Researcher: The target is a DUF6455 domain-containing protein from Roseisalinus antarcticus: MPHYWLTLAMSKRLGADLATAWDDGTLDAETWACTVTECRKCSRPGACRKWLARPQHDMTPPAYCRNAAFLLDLATRQPGGTVAA

The starting antibody Fv is: VH: QVKLVESGGGVVQPGRSLRLSCEASGFTSDNHEDHWVRQAPGKGLEWVAVIGLTEDSTYYADSVKGRFTISRDNSKNTVFMQMDSLRAEDTAVYYCHRNNPFDLSGIEYWGQGTLVTVSS VL: DIQMTQSPSTLSASVGDRVTITCRASQFIRDYLAWYQQKPGKAPKLLIYKASSLKSGVPSRFSGSGSETHFTLTISSLQPDDVATYYCQEDLQFPFTFGQGTKVEIK

Modelled complex:
């Protein structure tokens, strides 16, 4: 699975609504490209794919995810943010 | 005017190949994901393949993996699907579907579909 | 793969009736669920995204609800123009699976 799709899947799993972030200006094409580039630097894409395939709603990202802090920050800024501080 | 137009469908024997095209016009952004979705006659919808914002960001349903190849040529504003080793179960109307992962309410378009019939 | 099960498979109702279609996912999909309408000979049309968000231009008699694994599409007052087949689809993870469809008829 290409890193682009891992990045997108992780955003969905962590509850970061990309459409909302795009509308309010916190996400644009450049920022998204940087986010995908950070994922391409990851040495654990196989482990990431397995984590994403698990049927669970746990919002705790893998420790190795380079985008975890960014995606959780997006999720907590949005109305009804559910990520524990 | 924004539209997607599929072509390249037809009647072929099992084991043959077809190449589908989806020509996009009227789009002002490159922030799109292109999918192929198929529907067998009288049956439901089945997702087949996607190409993301980059041309190497492809993914396939298990039923077509290794036989079908999605690609995009931005200079022609066209998405392709090369279908090799066709089987009877590949008989369907094939839809081109474009969305924007950042704005589902703004970019959501389907072509009219093109029929592929695989029969002896 | 995530399996999406719709019920009923076919539904007949009178004009003005409240119509409810359900969709169940075989595993947790949060709210990554879309509803599509398809009329014979036409491409599908998006009605609802993210379980409950109404697509621009869709009549307000359509609404979506649910989360996790159980979702509903409701037509508050069925109209003749609503005769179609309705599909749910999860868009959490590949492959993006559709339900088998629900055909709605006027009777």
């Amino acid at each position: 699975m290409p890193h682009y799709w891992l990045t997108l899947a992780m955003s969905k799993r962590l509850g970061a609504d990309l459409a909302t972030a795009w509308d309010d200006g916190t996400l644009d094409a450049e920022t998204w490209a940087c986010t995908v580039t950070e994922c391409r630097k990851c040495s654990r894409p196989g482990a990431c794919r397995k984590w994403l395939a698990r049927p669970q709603h746990d919002m705790t990202p893998p420790a190795y995810c380079r985008n975890a802090a960014f995606l959780l920050d997006l999720a907590t800024r949005q109305p009804g943010g559910t990520v524990a501080a | 005017q924004v539209k997607l137009v599929e072509s390249g469908g037809g009647v072929v024997q099992p084991g043959r190949s077809l190449r589908l095209s989806c020509e996009a016009s009227g789009f002002t952004s490159d922030n799109h994901e292109d999918h192929w979705v198929r529907q067998a006659p009288g049956k439901g919808l089945e997702w087949v393949a996607v190409i993301g914002l980059t041309e190497d960001s492809t993914y396939y349903a298990d039923s077509v993996k290794g036989r079908f190849t999605i690609s995009r040529d931005n200079s022609k504003n066209t998405v392709f699907m090369q279908m090799d080793s066709l089987r009877a179960e590949d008989t369907a109307v094939y839809y081109c579907h474009r969305n924007n992962p950042f704005d589902l309410s703004g970019i959501e378009y389907w072509g009219q579909g093109t029929l592929v019939t695989v029969s002896s | 793969d995530i399996q999406m099960t719709q019920s009923p498979s076919t539904l007949s109702a009178s004009v003005g009736d409240r119509v409810t279609i359900t969709c169940r996912a075989s595993q947790f999909i949060r709210d990554y669920l879309a509803w599509y309408q398809q009329k014979p000979g036409k491409a599908p049309k998006l009605l609802i995204y993210k379980a409950s968000s109404l697509k621009s231009g869709v009549p307000s008699r359509f609404s979506g609800s649910g989360s996790e694994t159980h979702f509903t599409l409701t037509i508050s007052s069925l109209q003749p123009d609503d005769v179609a087949t309705y599909y749910c689809q999860e868009d959490l993870q590949f492959p993006f699976t559709f339900g088998q469809g629900t055909k709605v008829e006027i009777k």

Where does it sit?

Modeller: On a largely helical surface. Numbering each chain sequentially, VH covers target Y4, W5 and a hydrophobic patch of L18, W22, L27 and W32. VL meets target K12, D17 and the loop around P55. The structures and binding effects are all computed, with no experimental test behind them.

Researcher: What does the first step, VL F96→Y in CDR-L3, do?

Modeller: It gives a better predicted binder and becomes the parent. Phenylalanine only grazes target K12, whereas tyrosine hydrogen-bonds to it. The added hydroxyl probably explains the gain, though VH contacts around target W5 also rearrange.

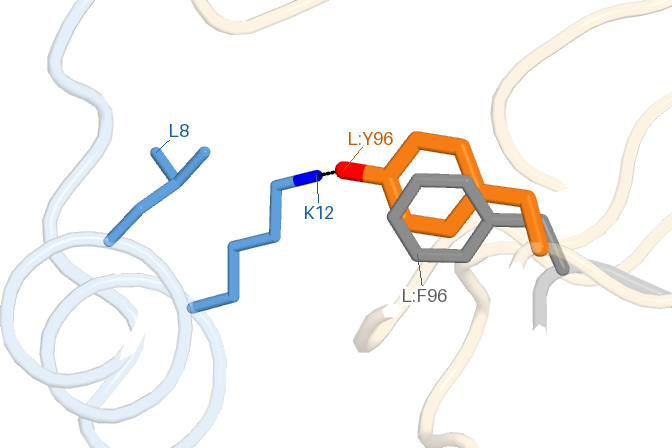
VL F96→Y beside target L8 and K12, with the old side chain gray, the new one orange and target residues blue. These views use one predicted model apiece and draw its polar contacts as dashes; the text follows the consensus of the predictions, so the two can differ.

Researcher: And VH F102→L in CDR-H3 together with VL Y32→N in CDR-L1?

Modeller: The pair is far inferior by the score, with no reliable placement on the target. In the parent, VH F102 fills the hydrophobic patch and VL Y32 lies against target K12. Both rings disappear at once, so neither mutation can be blamed alone.

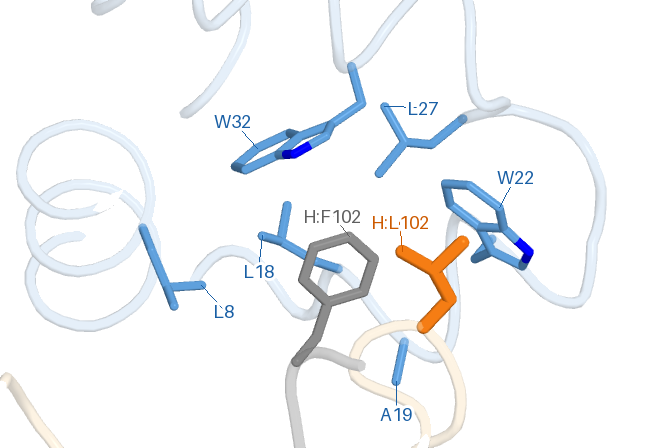
VH F102→L, overlaid on the parent's pose, with target L18, W22, L27 and W32.

Researcher: VL R30→D, in CDR-L1?

Modeller: That is predicted to be deleterious. Arginine rests against target G15, while the shorter aspartate only brushes target R13 and Q56. No salt bridge forms, so the new charge may gain little to offset the lost packing.

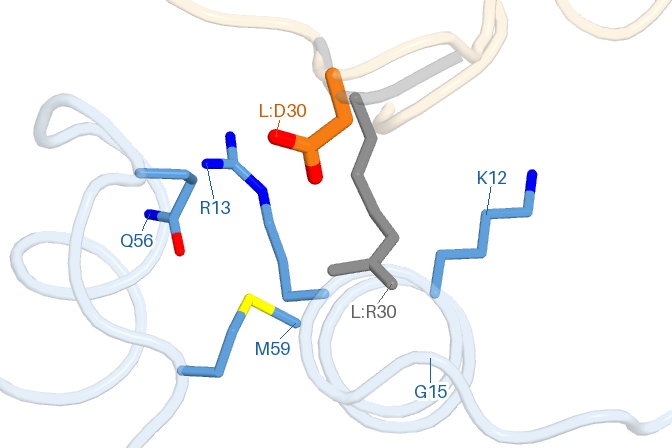
VL R30→D near target R13, G15 and Q56.

Researcher: What about VL Y96→V?

Modeller: It is a poorer predicted binder. Valine loses the hydrogen bond to target K12 and makes no lasting contact. VL D91 gains a salt bridge to that lysine, but it apparently cannot replace tyrosine's reach and hydroxyl.

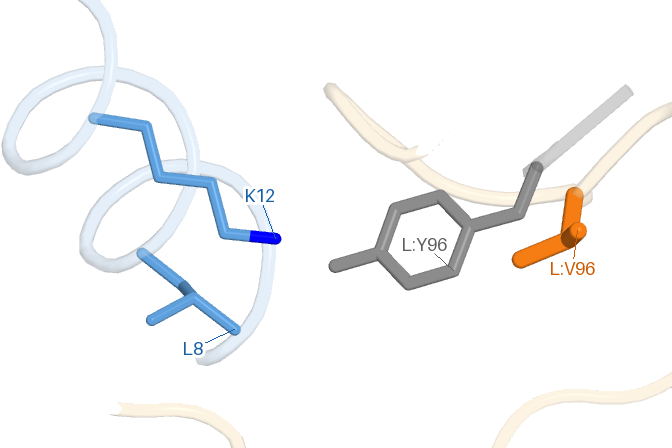
VL Y96→V beside target L8 and K12.

Researcher: How does VH F102→R fare?

Modeller: It is inferior by the score. Arginine still lies against target L18, W22 and W32 and hydrogen-bonds to Y4, but gives up A19 and L27. Burying a charge in this greasy patch is probably costly, and VH D103 now sits near the similarly charged target D23.

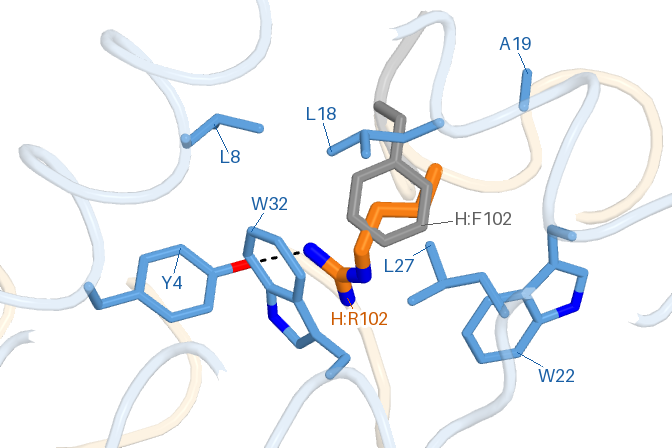
VH F102→R among target Y4, L18, W22, L27 and W32.

Researcher: Next, VH T58→R in CDR-H2 with VL R30→S?

Modeller: Together they are predicted to be neutral, and the parent stays. VH 58 loses its backbone hydrogen bond to target W5 and just skims P2, while VH S57 picks up such a bond to W5. VL S30 drops the contact with target G15. The mutations could be individually harmless or could cancel out.

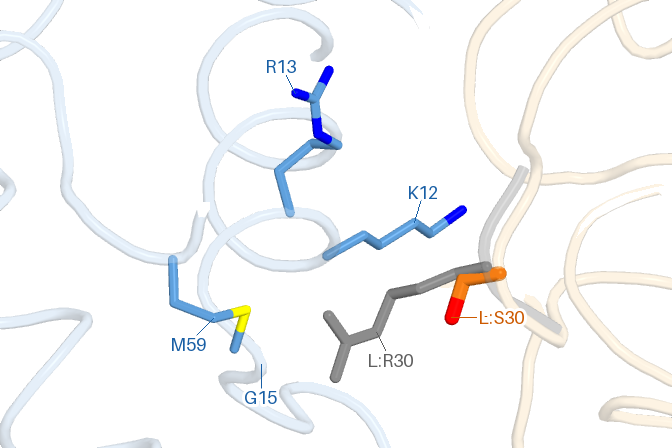
VL R30→S near target K12, R13 and G15.

Researcher: VL Y32→L?

Modeller: The prediction is deleterious. Both side chains pack against target K12, so the contacts don't explain it. A flat ring may support lysine's long chain better than a branched group does.

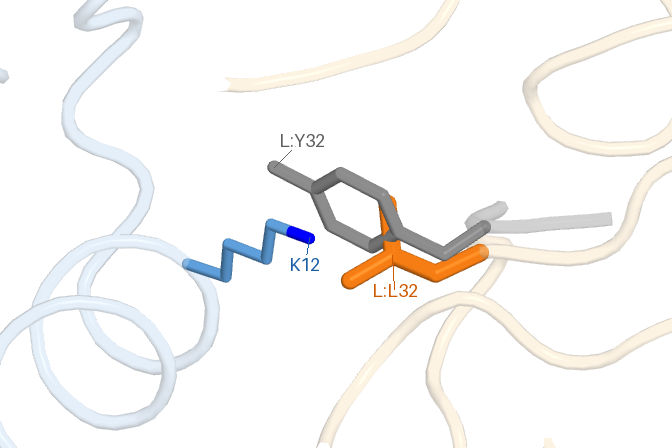
VL Y32→L beside target K12.

Researcher: And VL L92→K, in CDR-L3?

Modeller: This makes a poorer predicted binder. Leucine's packing against target K12 gives way to a backbone hydrogen bond. Losing nonpolar contact while adding positive charge near target K12 and R13 is a plausible cause.

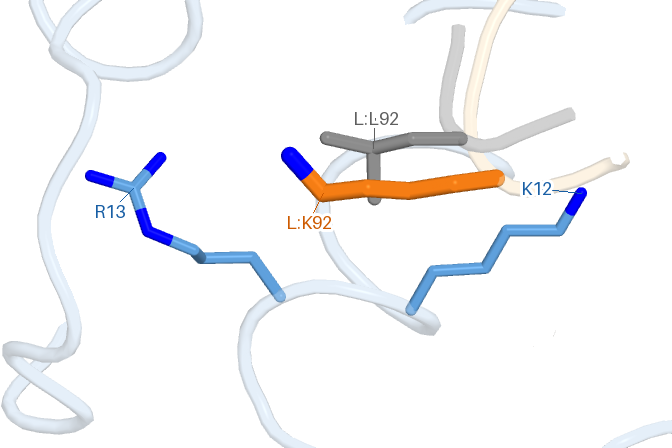
VL L92→K beside target K12 and R13.

Researcher: What happens with its neighbour, VL Q93→Y?

Modeller: It is superior by the score and becomes the parent. Glutamine hardly reaches target A9 and L52, whereas tyrosine packs against both, plus M1 and A53. The broad ring seems to cover a nonpolar surface that was underused.

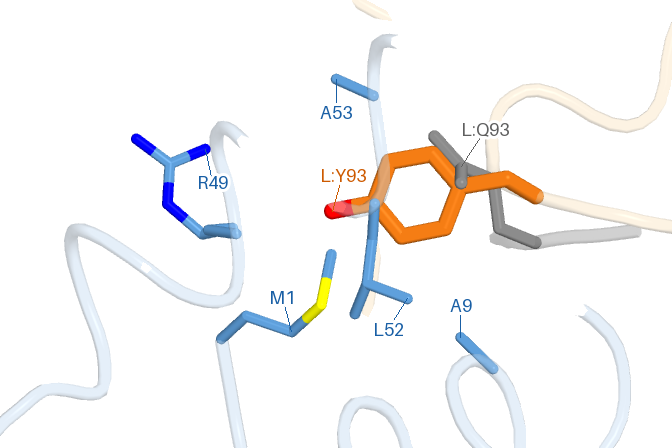
VL Q93→Y among target M1, A9, L52 and A53.

Researcher: VL K50→V, in CDR-L2?

Modeller: That is predicted to be strongly deleterious, and no dependable pose emerges. The lysine has only marginal contact with target D17 in this parent, but forms a salt bridge with it in the starting design. That charge pairing may matter more than the light contact suggests.

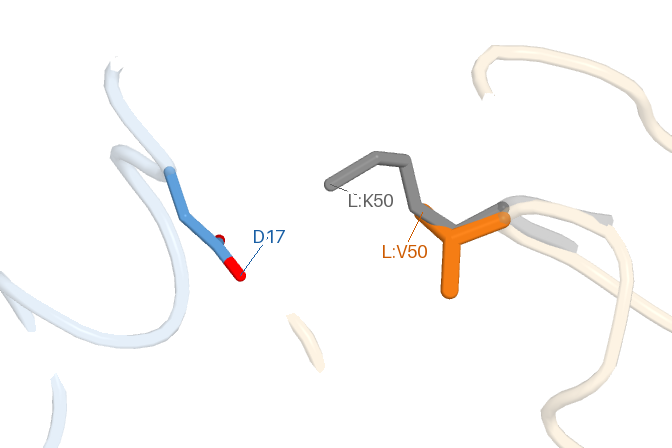
VL K50→V, overlaid on the parent's pose, near target D17.

Researcher: How about VH S57→G, in CDR-H2?

Modeller: It is a much poorer predicted binder. The backbone hydrogen bond to target W5 survives, but packing against that tryptophan goes, as does VL Y93's contact with target A9. Glycine may also make the loop too flexible.

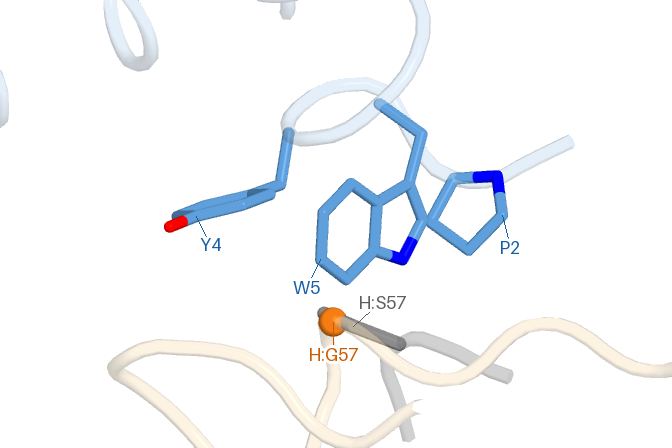
VH S57→G near target P2, Y4 and W5.

Researcher: And VH S57→D?

Modeller: This one is predicted to be beneficial and is carried forward. Aspartate keeps serine's hydrogen bond and packing with target W5 and also rests against Y4. With no salt bridge appearing, the extra contact is a likelier reason than charge.

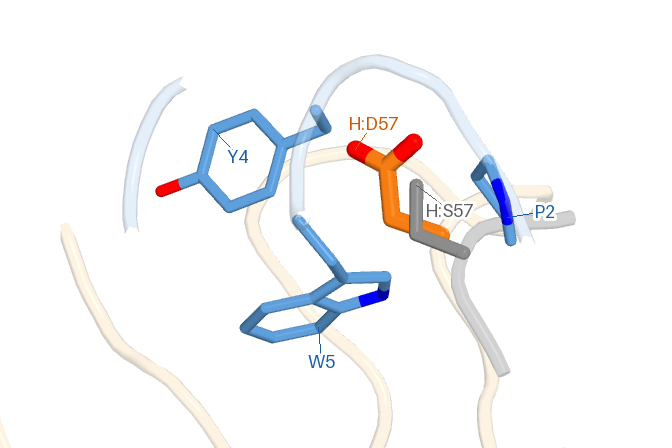
VH S57→D near target P2, Y4 and W5.

Researcher: What does VL Y32→I do?

Modeller: It is far inferior by the score. Isoleucine scarcely meets target K12, where tyrosine lay against it. Further away, VH D57 loses its hydrogen bond to target W5 and VL Q27 leaves target P55. As with leucine, an aliphatic group seems a poor substitute for the ring.

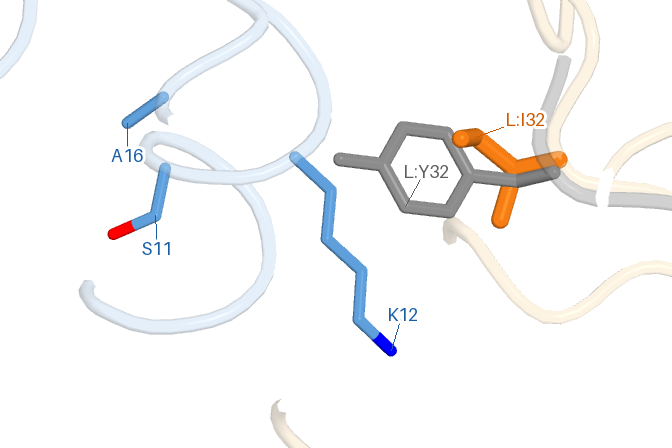
VL Y32→I near target S11, K12 and A16.

Researcher: VH L53→P in CDR-H2 with VH L104→I in CDR-H3?

Modeller: The pair yields a better predicted binder, the new parent. Proline keeps leucine's contact with target Y4. Isoleucine packs against target A19 and D23, where leucine only grazed A19. The VL K50 salt bridge to target D17 and the VL Y96 hydrogen bond to target K12, which had lapsed, both return. A stiffer loop or closer packing could be responsible, but neither mutation appears alone.

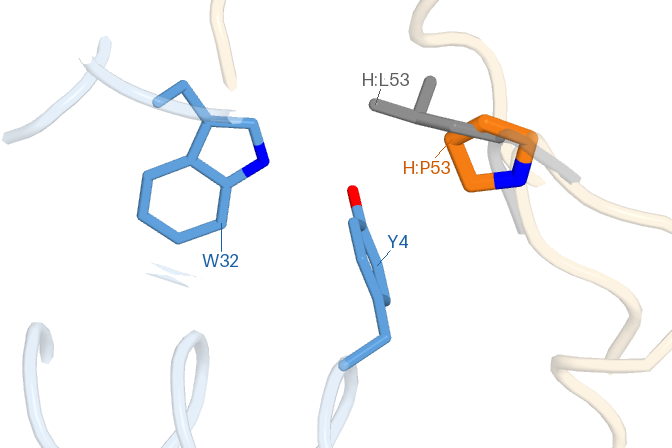
VH L53→P beside target Y4 and W32.

Researcher: And VH E33→Y in CDR-H1 with VH F102→L?

Modeller: They are predicted to be highly deleterious. Leucine touches the same hydrophobic patch as phenylalanine, while position 33 trades target W5 for packing on Y4 and a hydrogen bond to W32. The pose shifts, pulling VH V50 off target W5, and VH P53 and D57 off target Y4. The bulky tyrosine may force this, though the smaller leucine could contribute.

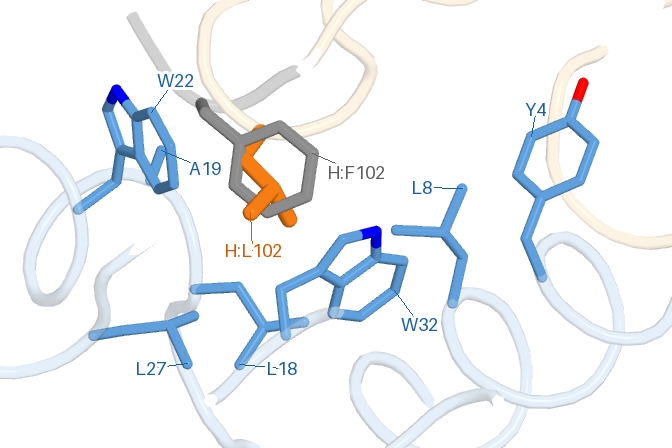
VH F102→L among target L18, W22, L27 and W32.

Researcher: Which design comes out best?

Modeller: The one carrying VH L53→P, S57→D and L104→I with VL Q93→Y and F96→Y. It is a far better predicted binder than the start, with a confidently modelled interface: VH: QVKLVESGGGVVQPGRSLRLSCEASGFTSDNHEDHWVRQAPGKGLEWVAVIGPTEDDTYYADSVKGRFTISRDNSKNTVFMQMDSLRAEDTAVYYCHRNNPFDISGIEYWGQGTLVTVSS VL: DIQMTQSPSTLSASVGDRVTITCRASQFIRDYLAWYQQKPGKAPKLLIYKASSLKSGVPSRFSGSGSETHFTLTISSLQPDDVATYYCQEDLYFPYTFGQGTKVEIK

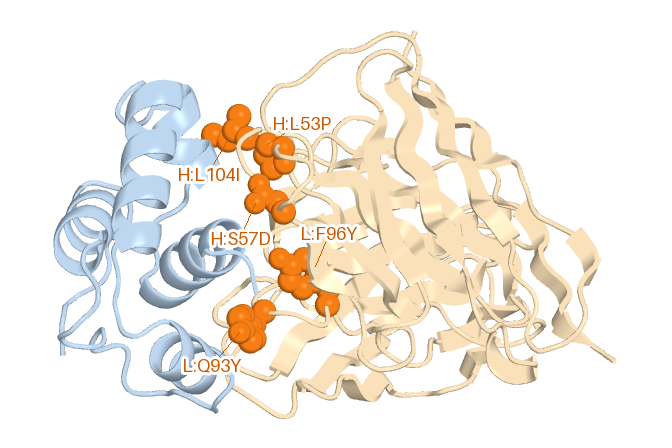
The final complex, with the target pale blue, the binder pale orange and side chains that differ from the start as orange spheres.

Researcher: So what does this target want from a binder?

Modeller: The predictions favor phenylalanine at VH 102 for the target's L18, W22, L27 and W32 patch, and tyrosine at VL 93 over target A9, L52 and A53. Target K12 is best surrounded by VL Y32 and L92 for packing and VL Y96 for a hydrogen bond, while target D17 suits the positive VL K50. Against target Y4 and W5, they favor aspartate at VH 57, with VH P53 and I104 supported only as a pair.

They disfavor positive charge at VH 102 or VL 92, aspartate at VL 30, glycine at VH 57, valine at VL 50, and aliphatic replacements for the tyrosines around target K12.